Engineer: The target is the pyocin activator protein PrtN: MQTVATRPTAKQIRTEKMSKMPTETRLMLIHGNTHIPLETVAKEYLNLSPEVARRKANAQSLPWPVISADGNKKSPKFVSVSALAEWLDQIESKAKDEWAKVRN

Here is the starting nanobody, numbered sequentially along its chain: QVQLVESGGGLVQAGGSLRLSCAASGSTDGINVMGWYRQAPGKQREVVATSLGAISINYADSVKGRFTISRDNDKNTVDLQMNNLKPEDTADYYCRASKLVDADDTEDYWGQGTQVTVSS

Modelled complex:
């Protein structure tokens, strides 16, 4: 039986190529930087408000190292794409395992 | 502590479209995985689509190319756009949200579900 193959769109091809990249590369493409503001990372990947993110950073209770420009509590804080990628690989693996299990 | 409310279900003819929405309320800090499951009569609940931010979106093979998951963290919502619906998509659809910070600490929440019926 002969079928007409459906060609993927440019958007579909880019999405599939991106999903095969290392997590660090994908994060650099998404965020456009090797270091991402703490508040951006916390909102996107933990759904935290800026105030909570800063409090947890000061208490060293976030899952990634937080980089400060000069150690001042009021200085901007960042998370490296490398640290974020390592954490995301762990969480994504766990999420796939947990979400494959059915719960009633 | 976290409540999930689904909406958008209903009756639709085969080939049609529906958009499901799930709103999270309560102590939503830390919710990083959201998604949709479904359960057809007499069948086990199965995963339909999951989202961990923009970076990790996964679909069941049976819905790839027809369903699209999207999230809005500012509104604490996750939507499922369902296109080209088939009678086989008839099921109760459930929203699930999880707080996954590390391997040892998980919190899972489920909505009560919304019924989707696709007539032929």
């Amino acid at each position: 039986m002969q079928t007409v193959a459906t060609r993927p769109t440019a958007k579909q091809i880019r999405t599939e190529k991106m999903s095969k990249m290392p997590t660090e590369t994908r994060l650099m493409l998404i965020h456009g930087n090797t270091h991402i503001p703490l508040e951006t990372v916390a909102k996107e990947y933990l759904n935290l408000s800026p105030e909570v993110a800063r409090r947890k950073a000061n208490a060293q209770s976030l899952p990634w190292p937080v980089i400060s420009a000069d150690g001042n509590k009021k200085s901007p804080k960042f998370v490296s794409v490398s640290a974020l990628a390592e954490w995301l690989d762990q969480i994504e693996s766990k999420a796939k395992d947990e979400w494959a299990k059915v719960r009633n | 502590q976290v409540q999930l409310v689904e909406s958008g279900g209903g009756l639709v003819q085969a080939g049609g479209s529906l958009r499901l929405s799930c709103a999270a309320s309560g102590s939503t800090d830390g919710i990083n995985v959201m998604g949709w499951y479904r359960q057809a009569p007499g069948k086990q609940r199965e995963v339909v689509a999951t989202s961990l931010g923009a970076i990790s979106i996964n679909y069941a093979d049976s819905v790839k190319g027809r369903f699209t998951i999207s999230r809005d963290n500012d509104k604490n919502t996750v939507d499922l756009q369902m296109n080209n619906l088939k009678p086989e998509d008839t099921a109760d659809y459930y929203c699930r949200a999880s707080k996954l910070v590390d391997a040892d600490d998980t919190e899972d929440y489920w909505g009560q579900g919304t019924q989707v019926t696709v007539s032929s």

How does it sit?

Analyst: CDR1 follows the target's loop at L46 to L48, while CDR2 and CDR3 lie against helical residues including L88 and I91. The binder's V33, Y37, T50 and R96 surround target W99. All structures and binding changes here are model predictions, not observations.

Engineer: In CDR2, S56 touches and hydrogen-bonds to target E92. Is S56F predicted to bind worse than the start?

Analyst: No, better, and it becomes the reference. The ring gives up the hydrogen bond but rests on target L88 and E92. Covering that leucine probably outweighs the lost bond.

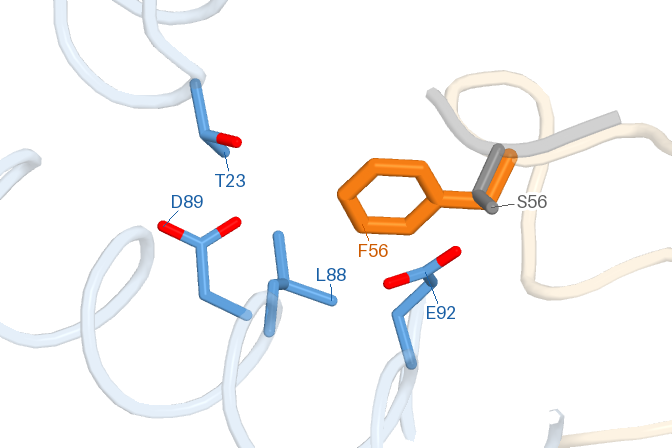
S56F with target T23, L88, D89 and E92; close-ups show old side chains gray, new ones orange and target residues blue. Each close-up shows one of several predicted models, with close polar atoms joined by dashes; the description keeps to bonds found in a majority of the models.

Engineer: Nearby, binder L52 lies against target L88, I91 and E92. True or false: L52F costs predicted binding.

Analyst: True, so leucine stays. The ring reaches target W87 but leaves E92, and binder I55 and F56 lose contacts too. The extra bulk may displace them.

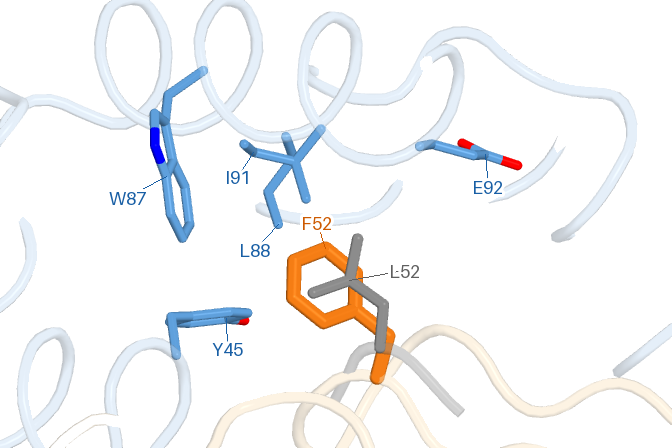
L52F with target Y45, W87, L88, I91 and E92.

Engineer: In CDR3, D102 grazes target I91 and K94, and D105 grazes K94. With D102Q/D105K, is the modelled binder stronger or weaker?

Analyst: Much weaker. Neither new residue holds a contact, and binder S98 loses its hydrogen bond to target W99. A more positive loop may sit poorly beside K94, though neither change is isolated.

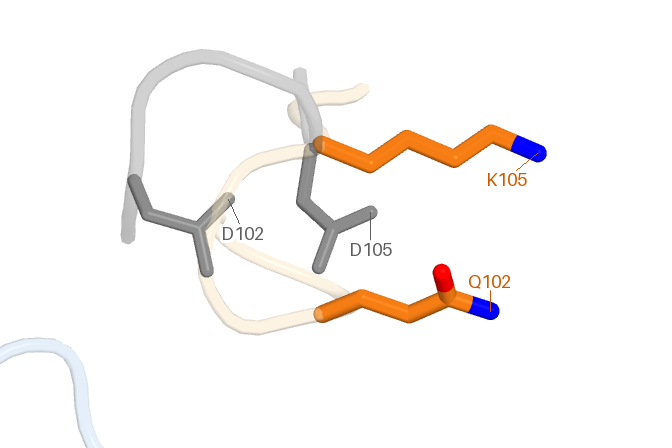
D102Q/D105K, with the old binder overlaid on the new pose and no target residue close enough to draw.

Engineer: Binder I31 brushes target L46 and N47, V33 touches W99, and A54's backbone bonds to E44. Does I31L/V33I/A54V improve predicted binding?

Analyst: No, it is about the same, and the reference stands. L31 and I33 behave like their predecessors, while V54 adds packing on target I30 and E44. These sites seem to tolerate modest hydrophobic swaps.

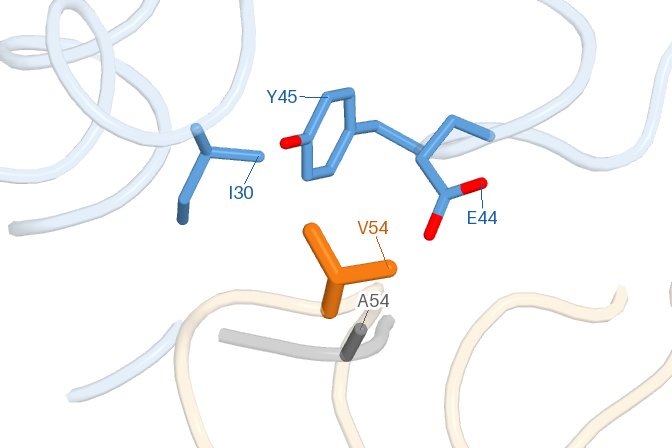
A54V with target I30, E44 and Y45.

Engineer: Take those two CDR1 residues again, I31 by the target loop and V33 on target W99. Would I31V/V33A disrupt predicted binding?

Analyst: Yes, severely. The model finds no reliable placement. Shrinking both could weaken the W99 pocket or CDR1's shape, but there are no contacts to check.

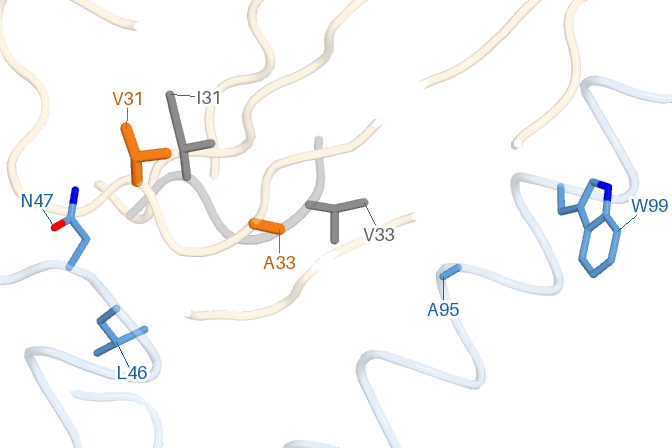
I31V/V33A with target L46, N47, A95 and W99.

Engineer: CDR2's G53 only skims target E44 and Y45. Is G53V predicted to be worse than the reference?

Analyst: No, roughly equivalent, and glycine stays. Valine meets target Y45, but binder I55 and N73 each lose a contact, perhaps cancelling the gain.

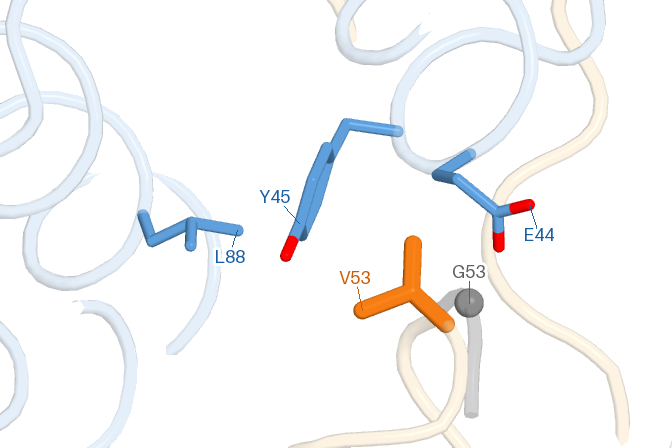
G53V with target E44, Y45 and L88.

Engineer: Binder L52 covers target L88, I91 and E92, I55 holds R26 and L27, and S98 bonds to W99. True or false: L52I/I55V/S98A loses computed binding.

Analyst: True, by a wide margin. I52 keeps only target L88, V55 moves to Y45, and A98 has no steady partner. The binder shifts and CDR1 loses contacts with the target loop. Several supports probably go at once.

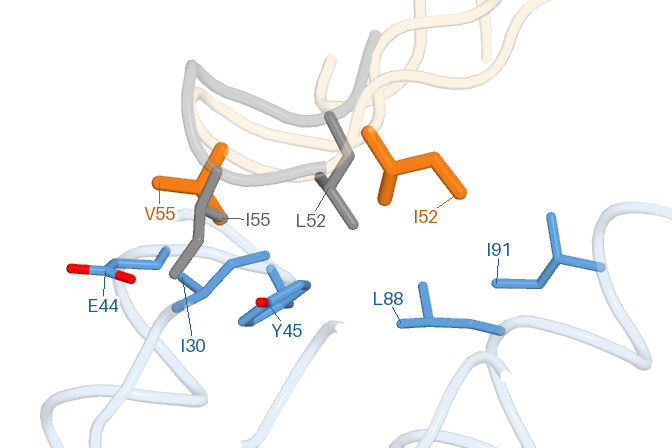
I55V and L52I with target I30, E44, Y45, L88 and I91, the old binder overlaid on the new pose.

Engineer: With binder G53 barely meeting target E44 and Y45, and S98 bonded to W99, should we expect G53S/S98E to be stronger or weaker?

Analyst: Far weaker in the model. S53 bonds to target E44 and E98 forms a salt bridge with K94, but the binder shifts, pulling V33 and Y37 off W99. The new polar links apparently cannot replace that packing.

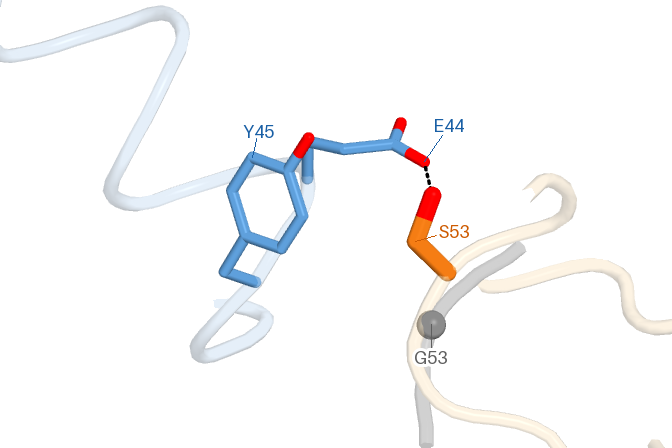
G53S with target E44 and Y45.

Engineer: CDR3's L100 rests on target I91, K94 and A95. Does L100M make a better predicted binder?

Analyst: No, a much worse one. Methionine goes to target L46 and P63 instead, and binder V33 and Y37 again release W99. Leucine's branched shape may seat CDR3 against the helix.

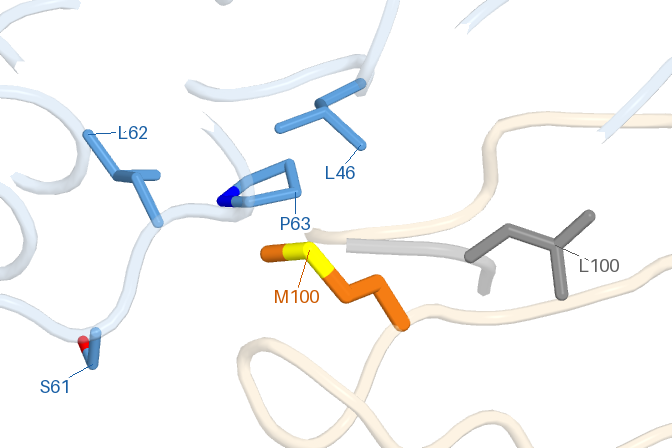
L100M with target L46, S61, L62 and P63, the old binder overlaid on the new pose.

Engineer: Further along CDR3, D108 hardly reaches target W99. Would D108S disrupt binding?

Analyst: No, predicted binding improves, making this the reference. Serine has no lasting target contact, so the contacts don't explain the gain.

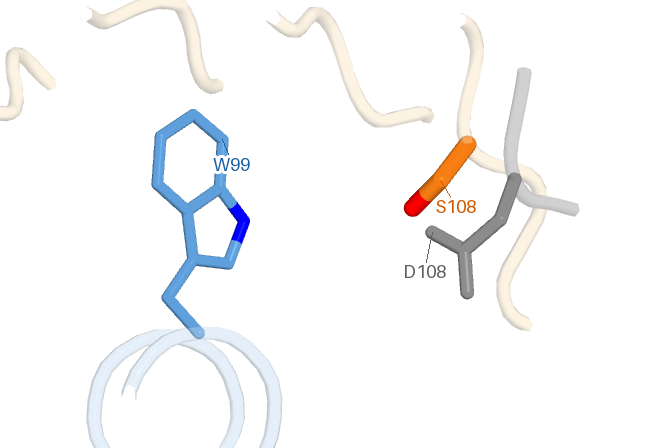
D108S with target W99.

Engineer: Binder S98 bonds to target W99, and D102 grazes K94. Is S98D/D102W predicted to be worse than the reference?

Analyst: No, better, and both changes carry forward. D98 keeps the hydrogen bond and also packs against target W99, while W102 covers L62 and P63. Hydrogen bonds to target K94 disappear, so added packing plausibly compensates, though neither change can take sole credit.

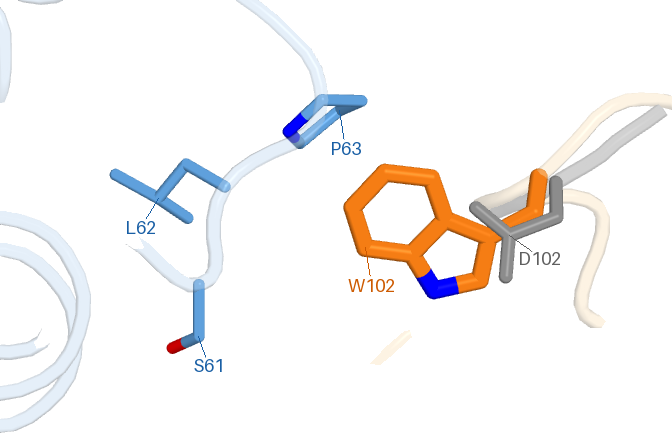
D102W with target S61, L62 and P63.

Engineer: Binder G30 pairs backbones with target L46, T50 touches W99, and T106 brushes K94. True or false: G30R/T50Q/T106L costs predicted binding.

Analyst: True, heavily, with no trustworthy pose left. Larger side chains might crowd the target loop or W99, but the culprit is unclear.

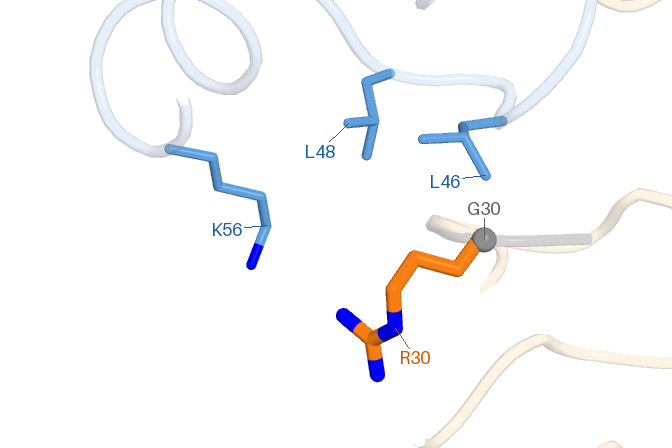
G30R with target L46, L48 and K56.

Engineer: What about G30P alone, at that backbone link to target L46? Stronger or weaker?

Analyst: Predicted to be far weaker, again without a credible pose. Proline lacks a backbone NH and restricts the chain, so it probably cannot adopt glycine's geometry here.

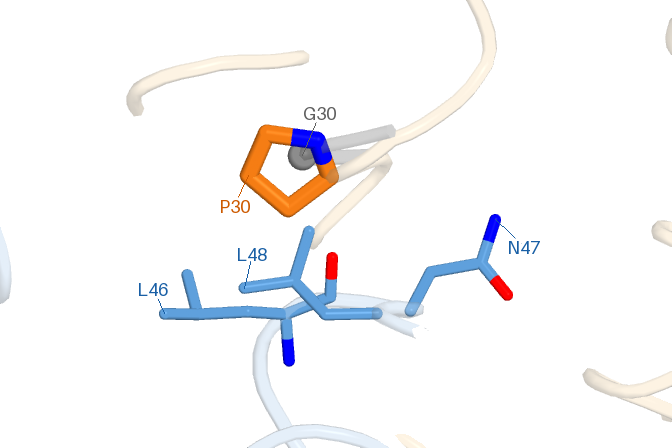
G30P with target L46, N47 and L48, the variant overlaid on the earlier design's pose.

Engineer: Binder G35 barely reaches target W99. V101 touches target L46 and P63, and its backbone bonds to W87. Does G35A/V101I improve modelled binding?

Analyst: No, it is far worse. I101 keeps valine's contacts, A35 makes no steady ones, and binder Y37 loses its bond to target W99's backbone. The added methyl at 35 may disturb that pocket.

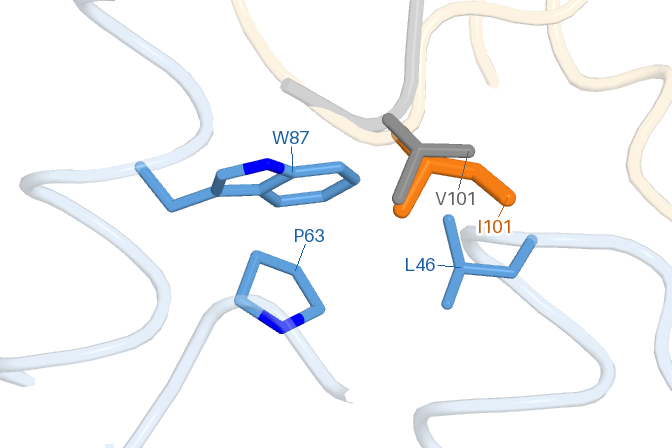
V101I with target L46, P63 and W87.

Engineer: Binder A54 bonds to target E44, I55 contacts R26, L27 and I30, and V101 meets L46, P63 and W87. Would A54L/I55Y/V101I disrupt binding?

Analyst: No, predicted binding strengthens, and this becomes the reference. L54 packs against target E44, while Y55 covers I30, E44 and Y45 and hydrogen-bonds to E44. Binder F56 gains target L27 and Y45. Fuller CDR2 packing is the likely reason. I101 keeps the same partners, which points toward G35A as the previous variant's problem.

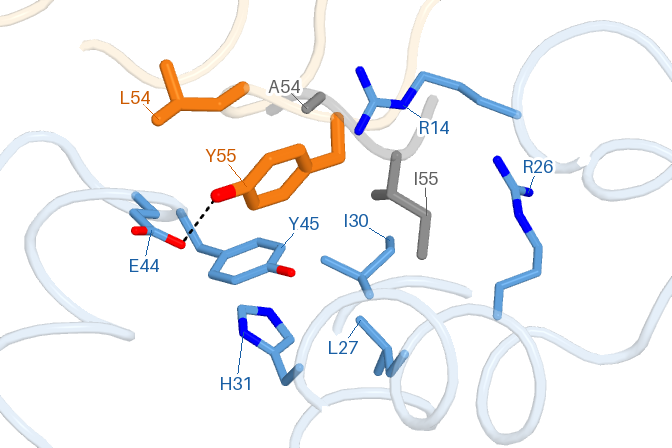
I55Y and A54L with target R14, R26, L27, I30, H31, E44 and Y45.

Engineer: Binder D98 both touches and hydrogen-bonds to target W99. Is D98L predicted to be worse than the reference?

Analyst: Yes, so aspartate stays. Leucine contacts target A95 and W99 but cannot form the hydrogen bond, which seems worth more than the packing.

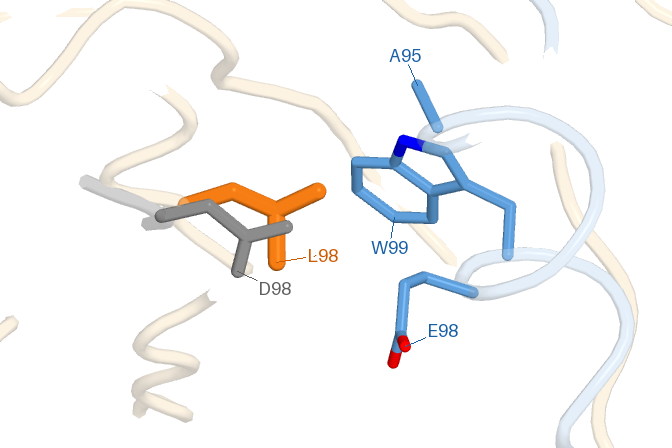
D98L with target A95, E98 and W99.

Engineer: Which design comes out best?

Analyst: The one carrying A54L/I55Y/S56F/S98D/V101I/D102W/D108S, predicted to bind far better than the start, with a confidently modelled interface: QVQLVESGGGLVQAGGSLRLSCAASGSTDGINVMGWYRQAPGKQREVVATSLGLYFINYADSVKGRFTISRDNDKNTVDLQMNNLKPEDTADYYCRADKLIWADDTESYWGQGTQVTVSS

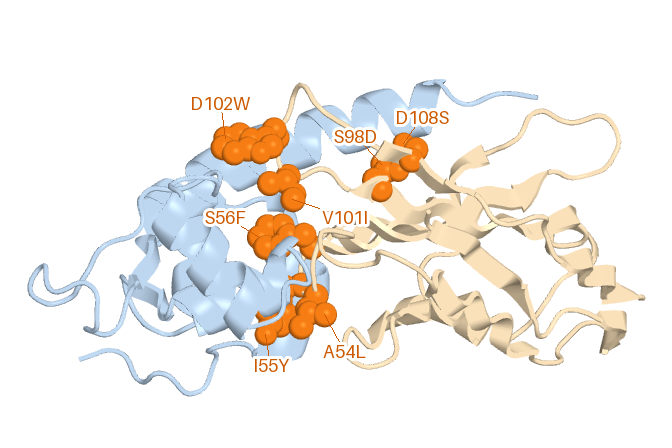
The final complex, with the target pale blue, the binder pale orange and side chains that differ from the start as orange spheres.

Engineer: What does this target want from a binder?

Analyst: The predictions favor keeping target W99 enclosed by binder V33, Y37, T50 and R96, with a short hydrogen-bonding side chain at 98. They favor leucine at binder positions 52 and 100, against the target helix bearing I91, and glycine at 30 for backbone pairing with the target loop.

Large hydrophobic side chains suit the binder's other contact sites: F56 over target L27, Y45 and L88, L54 and Y55 around E44, and I101 and W102 over P63. Apart from F56, those arrive only in combinations.

The predictions argue against a ring at binder position 52, methionine at 100 and proline at 30. Less certainly, they discourage enlarging G35 or shrinking I31 and V33 together. New contacts elsewhere do not appear to make up for losing hold of target W99.